# Side-chain substitutions in a nanobody against a Streptomyces DUF7683 protein

The target was a DUF7683 domain-containing protein from Streptomyces, or possibly one domain of it: MSCLITSYRIDSDFPDGETDVSDLDVRVLADLIGVPTDRLVDVYRLEERHTAVLGPLTGIEFDLGTREYFLEAVAD

The starting binder was a nanobody (VHH): QVQLQESGGGLVQAGGSLRLSCAASEHFRRIFALGWFRQAPGKEREFVAAIRATGGSTYYADSVKGRFTISRDNAKRTQYLQMSSLKPEDTAVYYCAAARGLLGIEEEEGYDYWGQGTQVTVSS

Computed backbone of the complex, before any changes:
């Protein structure tokens, strides 16, 4: 399982940042997203309820006023 | 409307090289993967290469591994396909594509935006 948290400025179609979060417990990520662990694949838009949990876990300084963030999950 | 425009195609001798470029002309919602496909006359369009818009993951069809390299420059909204050791069998129209997800990026169905194509002709 490979997981990134990626960032996009509000008006950009291409990313401007990424953080590898593959070391986080996949069960925590799946529970946060609201899917079974074996269905945590593809791209999920992160909302304030997600970033409030992920900020402390990752050290990412989320700024939802200027960026959208996504969890990108790819099965191995 | 988002448009993808390929460039860099042309006629090249076998063993030669070409670099294809694909530029996005306008903003649209989030791109997560970029890819290249090709279609030879009388054949179905086939996967060539893909790269995630983030991270370092690249994917290649077996027929081009070791000869083609996909890359991207997110600041320029551009992806590239460096083609080396070209063979007559590589002759095709090459299409760039962009995906709004990560599922099926080695298949046409995984892509949401497509360019109009650029001709590559490899002569012996």
């Amino acid at each position: 399982m490979s997981c990134l948290i990626t960032s996009y400025r509000i008006d950009s179609d291409f990313p401007d940042g990424e953080t590898d979060v593959s070391d986080l417990d996949v069960r925590v990520l799946a529970d946060l997203i609201g899917v079974p662990t074996d269905r945590l694949v593809d791209v999920y838009r992160l909302e304030e309820r997600h970033t409030a949990v992920l900020g402390p876990l990752t050290g990412i300084e989320f700024d939802l006023g200027t960026r959208e963030y996504f969890l990108e999950a790819v099965a191995d | 409307q988002v448009q993808l425009q390929e460039s860099g195609g042309g006629l090249v001798q076998a063993g030669g090289s070409l670099r294809l470029s694909c530029a996005a002309s306008e903003h649209f919602r989030r791109i997560f993967a970029l890819g290249w496909f090709r279609q030879a006359p009388g054949k179905e369009r086939e996967f060539v290469a893909a790269i995630r818009a983030t991270g370092g993951s690249t994917y290649y069809a077996d027929s081009v591994k070791g000869r083609f390299t996909i890359s991207r420059d997110n600041a320029k909204r551009t992806q590239y396909l460096q083609m080396s050791s070209l063979k007559p069998e590589d002759t095709a129209v090459y299409y760039c594509a962009a995906a709004r997800g990560l599922l099926g990026i080695e298949e046409e169905e995984g892509y949401d935006y497509w360019g109009q194509g650029t001709q590559v002709t490899v002569s012996s």

The site spanned several target strands and neighboring loops. The nanobody's CDR1 lay against target Y8, F70, E68 and the loop from I10 to F14. CDR2 met target T6, P15, E18 and E72, CDR3 reached the area around target D42 and V43, and the framework touched target D13 through P15. Residues are numbered sequentially along each chain, not by an antibody scheme.

Every structure and effect described here came from computational prediction rather than measurement. Each mutant was built on and compared with the baseline, the best design up to that point.

1. For the F32Y mutant, predicted affinity fell relative to the starting design. In CDR1, F32 had nestled among target Y8, V43, F70 and E72. Tyrosine adds only a hydroxyl, which may have been awkward to bury in this largely hydrophobic patch, but the mutant could not be placed reliably enough to tell.

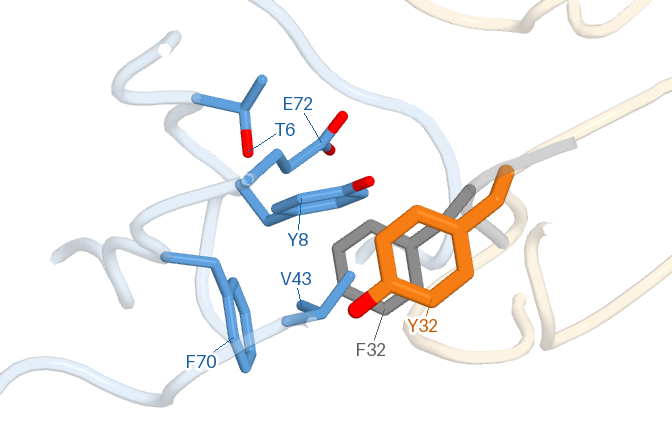
F32Y is shown with the old side chain in gray, the new one in orange, and target T6, Y8, V43, F70 and E72 in blue. Dashes in these pictures mark polar contacts in a single prediction; a bond that most other predictions lack is treated as absent in the text.

2. With R29S applied, modelled binding was enhanced. This CDR1 arginine had formed a salt bridge with target E68, whereas serine only grazed target D13. Framework A24 also gained packing against target F14. The bridge may have been dispensable because binder R30 already paired with the same glutamate. R29S was carried forward in the new baseline.

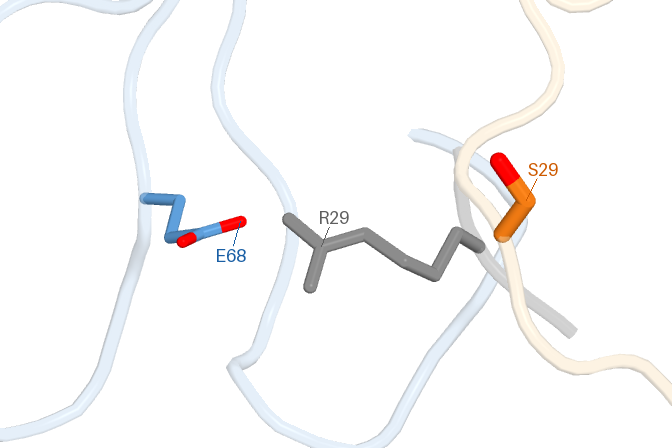
R29S is shown beside target E68.

3. F32Y, applied to this updated binder, yielded a much looser predicted complex. Phenylalanine had still been packed against target Y8, V43, F70 and E72, and the tyrosine version again had no trustworthy placement. Shortening binder residue 29 had apparently done nothing to accommodate the hydroxyl.

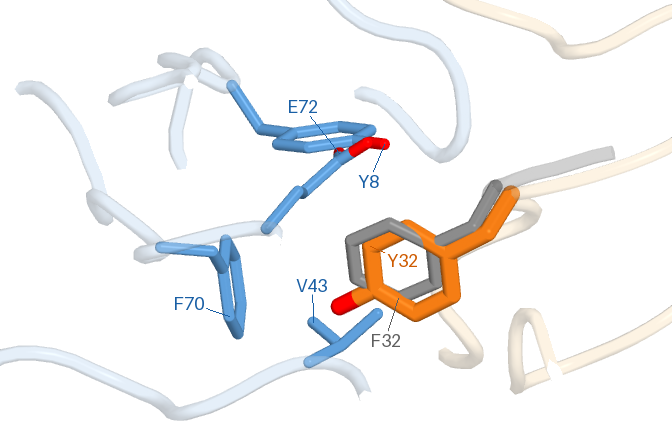
F32Y is shown among target Y8, V43, F70 and E72.

4. For the R30K mutant, computed affinity rose above the baseline. Lysine preserved this CDR1 position's salt bridge to target E68, its hydrogen bonds to the backbone of target R9, I10 and S12, and its packing against target Y8 and F70. Packing with target I10 and E68 dropped away, as did that between binder I31 and target F14. A compact ammonium group may have suited the cluster of acceptors better than arginine's broad guanidinium. The baseline became R29S/R30K.

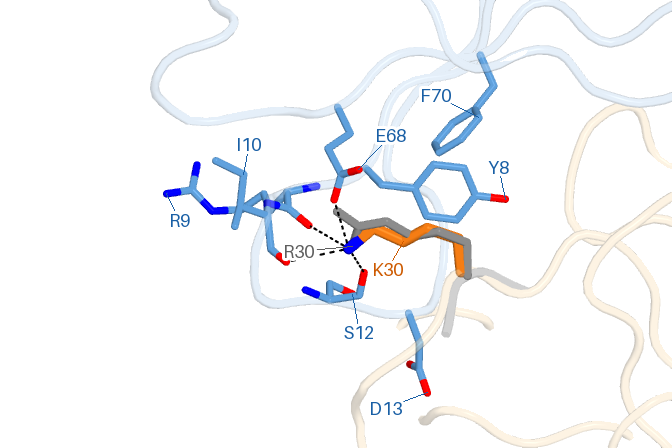
R30K is shown with target Y8, R9, I10, S12, D13, E68 and F70.

5. With T54Y applied, predicted binding was sharply reduced. In CDR2, threonine had touched target T6, P15 and E18 and hydrogen-bonded to target E72. Tyrosine left T6 and E72, instead lying along target P15 through E18 and bonding to the D16 backbone. Binder I31 regained target F14, while binder N74 lost target P15. The ring was probably too large for the original niche.

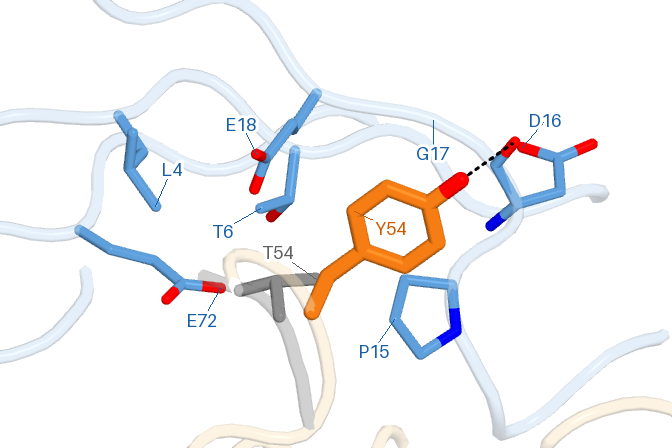
T54Y is shown near target T6, P15, D16, G17, E18 and E72.

6. G55T yielded a binder predicted to be about equivalent to the baseline. The CDR2 glycine's backbone hydrogen bond to target E18 gave way to threonine packing against target L4, and binder T54 picked up packing with target E72. The gains and the loss may have roughly cancelled, and the substitution was not kept.

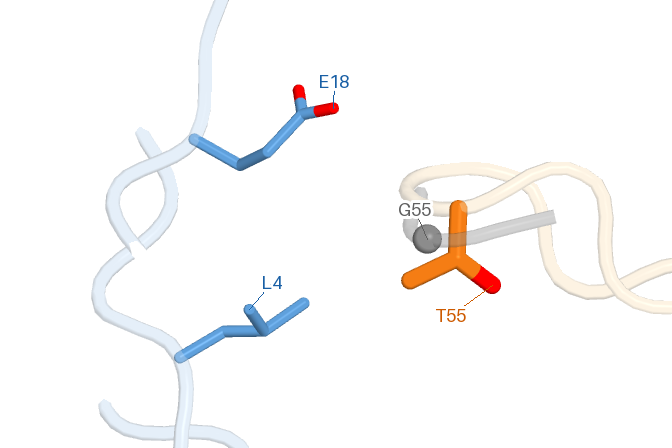
G55T is shown with target L4 and E18.

7. For the F32L mutant, expected affinity fell steeply. No dependable arrangement emerged to show what became of the contacts with target Y8, V43, F70 and E72. Leucine is hydrophobic but smaller than phenylalanine and not flat, so this patch seemed to require a particular shape as well as a nonpolar surface.

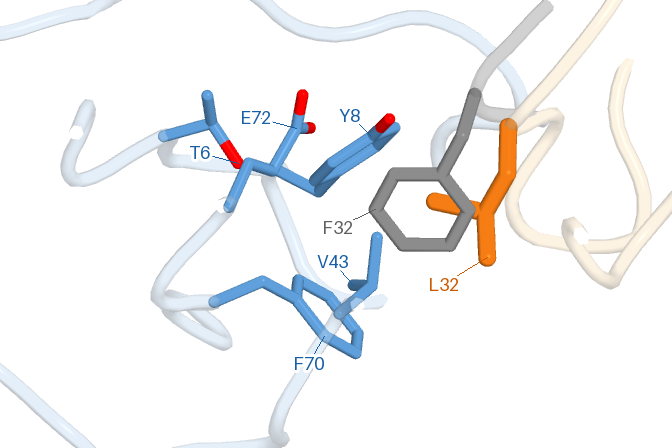
F32L is shown among target T6, Y8, V43, F70 and E72.

8. With T54L applied, modelled binding was greatly reduced. Threonine had fitted between target T6, P15, E18 and E72, but the leucine mutant's position on the target was uncertain. Taken with the tyrosine result, this suggested limited room at that point in CDR2.

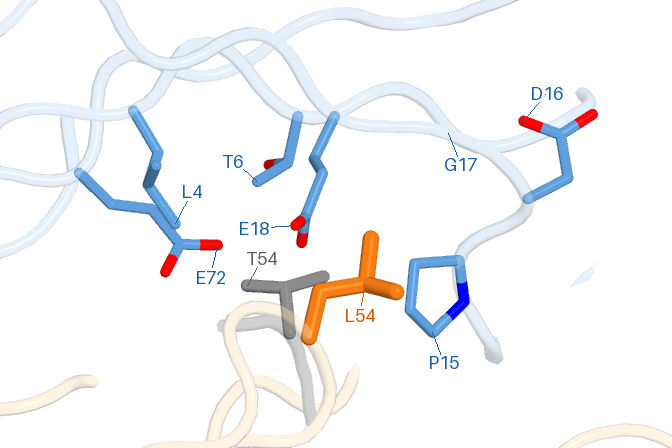
T54L is shown near target L4, T6, P15, E18 and E72.

9. A53I yielded a looser binder in the prediction. The CDR2 alanine had rested on target P15, and isoleucine reached target F14 as well. However, binder L34 lost its contact with F14, and framework N74 lost both F14 and P15. The branched side chain seemed to gain its own contact by displacing its neighbors.

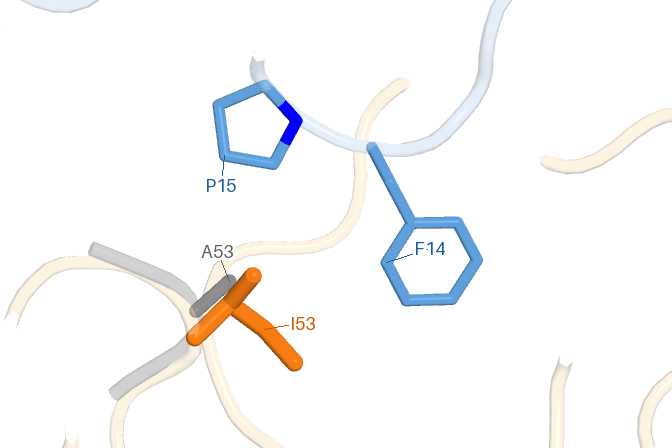
A53I is shown beside target F14 and P15.

10. For the G101L mutant, predicted affinity dropped far below the baseline. This CDR3 glycine had only brushed target D42 and V43, and the mutant gave no reliable complex to inspect. There may have been no space for a large side chain, or the loop may have needed backbone angles that glycine adopts most easily.

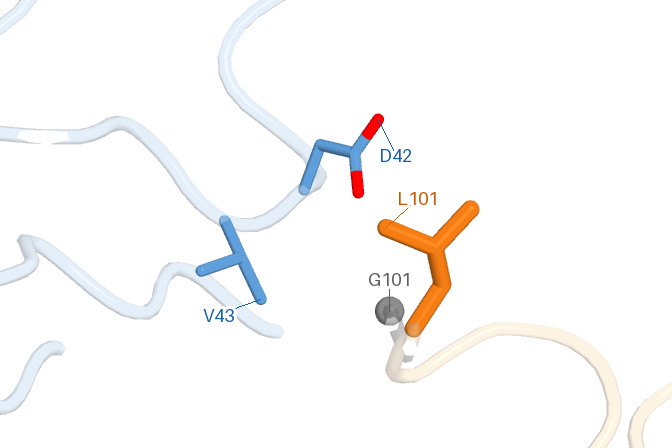
G101L is shown with target D42 and V43.

11. With L102F applied, computed binding was much weaker. Phenylalanine retained the CDR3 leucine's backbone hydrogen bond to target D42 and its packing against target V43 and E72, and it also reached target V74. The contacts did not explain the loss, although a rigid ring might have fitted less comfortably.

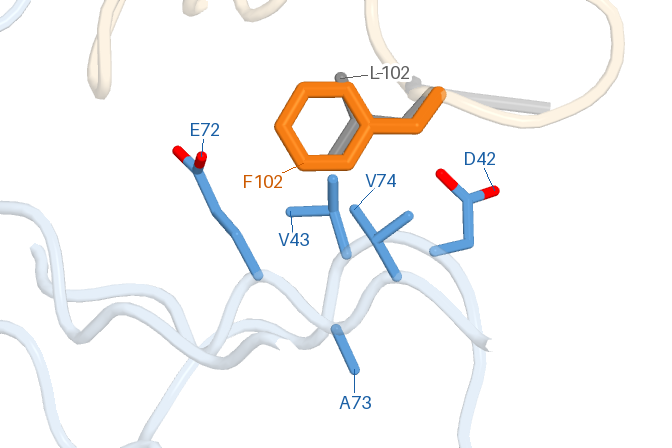
L102F is shown against target D42, V43, E72, A73 and V74.

12. G101I yielded what was expected to be a far looser binder. As with leucine, the glycine's light touch on target D42 and V43 gave way to a complex too uncertain to interpret. Two differently branched side chains had now fared alike, pointing to a need for small size or flexibility in this part of CDR3.

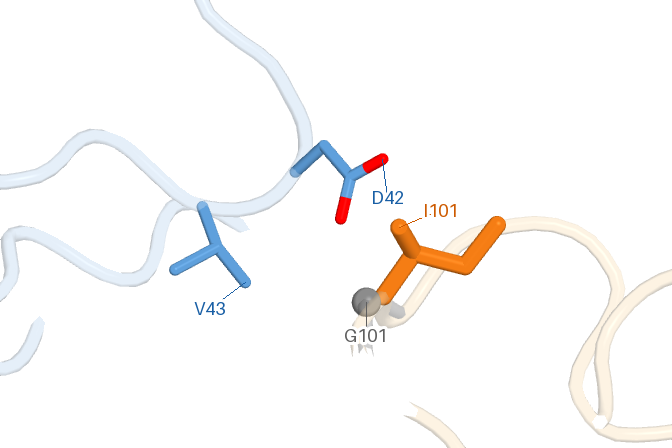
G101I is shown beside target D42 and V43.

13. For the L102S mutant, modelled affinity fell. Serine kept the backbone hydrogen bond to target D42, added a side-chain bond to the same residue and still touched target E72, but it lost target V43. The new polar interaction apparently could not replace leucine's hydrophobic packing against the valine.

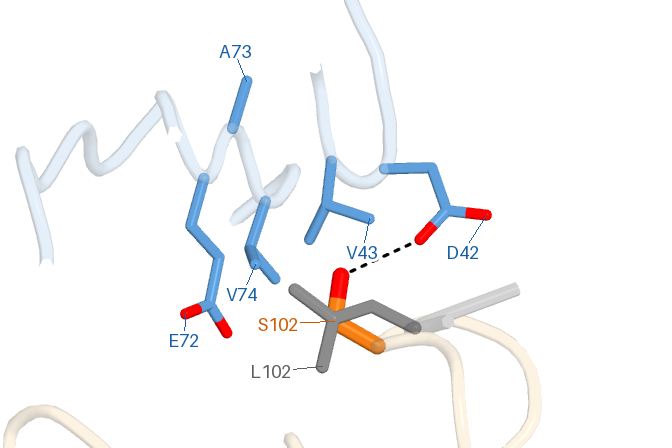
L102S is shown with target D42, V43, E72, A73 and V74.

14. With T54I applied, predicted binding was reduced. Isoleucine maintained packing with target T6, P15 and E18, added target G17 and lacked the hydrogen bond to target E72. Its threonine-like branching may have made it less disruptive than leucine or tyrosine. This mutant alone could not separate the effect of added bulk from that of the missing hydroxyl.

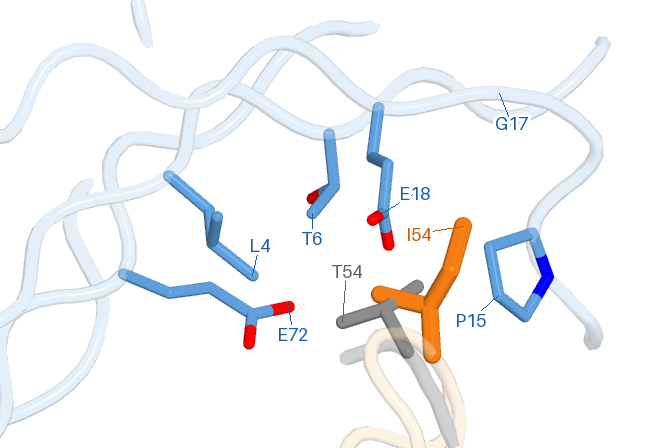
T54I is shown near target L4, T6, P15, G17, E18 and E72.

15. T54S yielded a far tighter binder in the prediction. Serine packed only against target T6, giving up target P15 and E18 and the hydrogen bond to target E72, while binder I31 regained its contact with target F14. That hydrogen bond was evidently not essential. Since every larger replacement had done worse, removing a methyl group plausibly relieved crowding. The baseline became R29S/R30K/T54S.

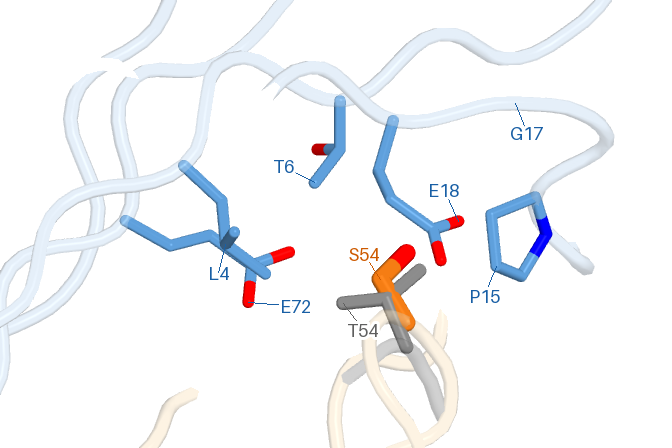
T54S is shown near target L4, T6, P15, G17, E18 and E72.

16. For the F32R mutant, computed affinity fell relative to the new baseline. Arginine still lay against target V43 and F70 but lost target Y8 and E72, forming no salt bridge with the glutamate. Binder K30 also lost its hydrogen bond to the target R9 backbone. A flexible, charged chain seemed a poor substitute for the phenyl ring.

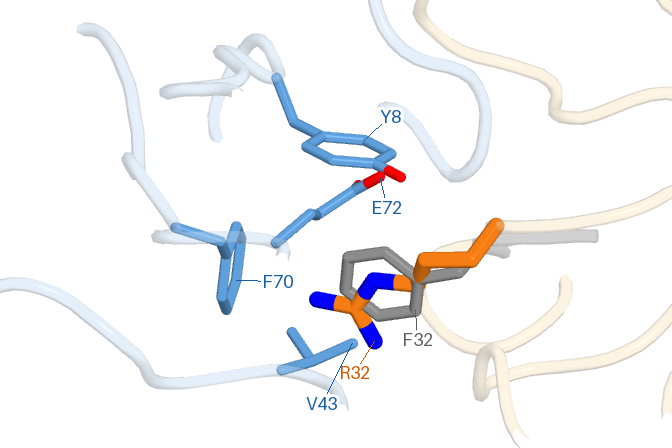
F32R is shown among target Y8, V43, F70 and E72.

17. With L103T applied, predicted binding was roughly maintained. The CDR3 leucine had leaned on target D42, and threonine hydrogen-bonded to it instead. Either kind of contact appeared acceptable beside this aspartate, and the baseline kept its leucine.

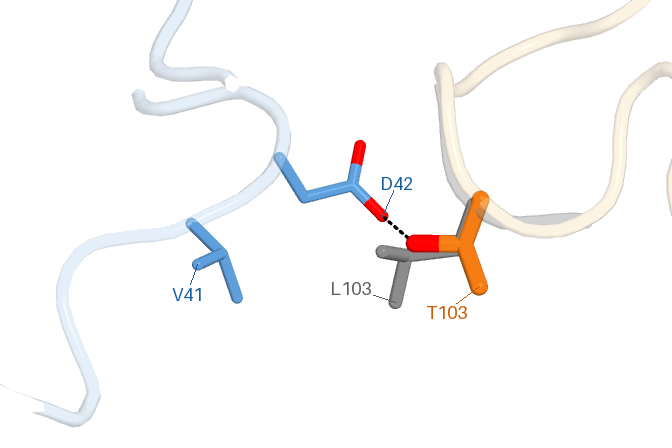
L103T is shown beside target V41 and D42.

18. R52D yielded a much looser modelled complex. The CDR2 arginine had formed a salt bridge with target E72, and aspartate put a negative charge close to that same glutamate. Turning attraction into repulsion was the likely cause, so R52 stayed.

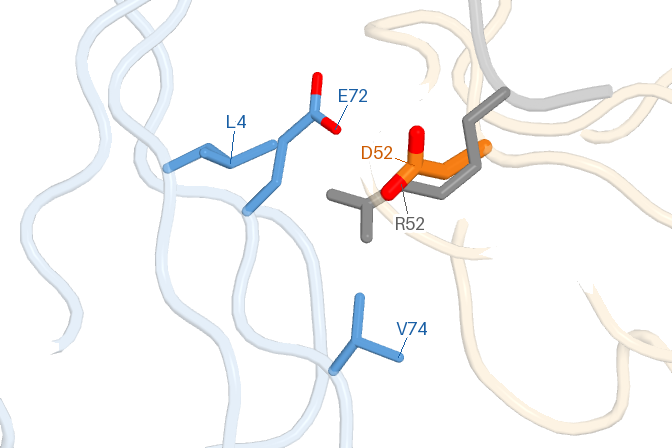
R52D is shown with target L4, E72 and V74.

The best design overall was R29S/R30K/T54S, which had a confidently modelled interface and was predicted to bind far better than the starting nanobody: QVQLQESGGGLVQAGGSLRLSCAASEHFSKIFALGWFRQAPGKEREFVAAIRASGGSTYYADSVKGRFTISRDNAKRTQYLQMSSLKPEDTAVYYCAAARGLLGIEEEEGYDYWGQGTQVTVSS

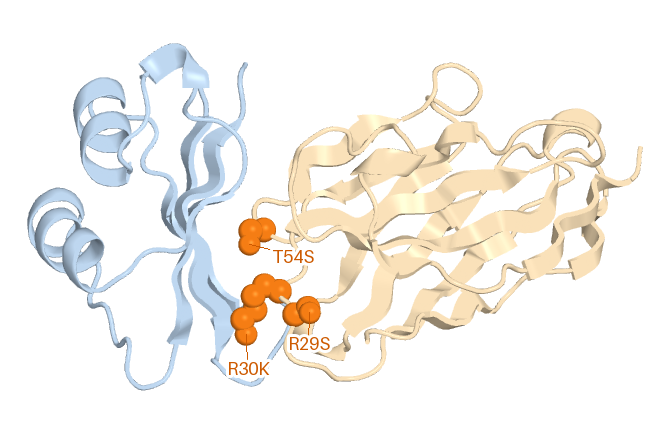
The whole final complex is shown with the target in pale blue, the binder in pale orange and the side chains that differ from the start as orange spheres.

Against this target, the predictions favored a CDR1 built around lysine at 30 and phenylalanine at 32. The lysine linked target E68 to the backbone of target R9, I10 and S12, while the phenyl ring covered target Y8, V43 and F70 and outperformed tyrosine, leucine and arginine. Between them, binder I31 made backbone hydrogen bonds to target Y8 and D13, and framework N74 and R77 helped enclose target F14, although these positions were never varied. At binder position 29, serine was preferred to a salt-bridging arginine.

In CDR2, the predictions favored a positive charge at 52 facing target E72, followed by small residues: alanine at 53 and especially serine at 54. In CDR3, they favored glycine at 101 and a medium-sized aliphatic side chain, leucine, at 102 against target V43. Binder positions 55 and 103 each tolerated threonine. The changes to avoid, by these predictions, were a negative charge at 52, extra bulk at 53, 54 or 101, a ring or a small polar residue at 102, and replacement of the plain phenyl ring at 32.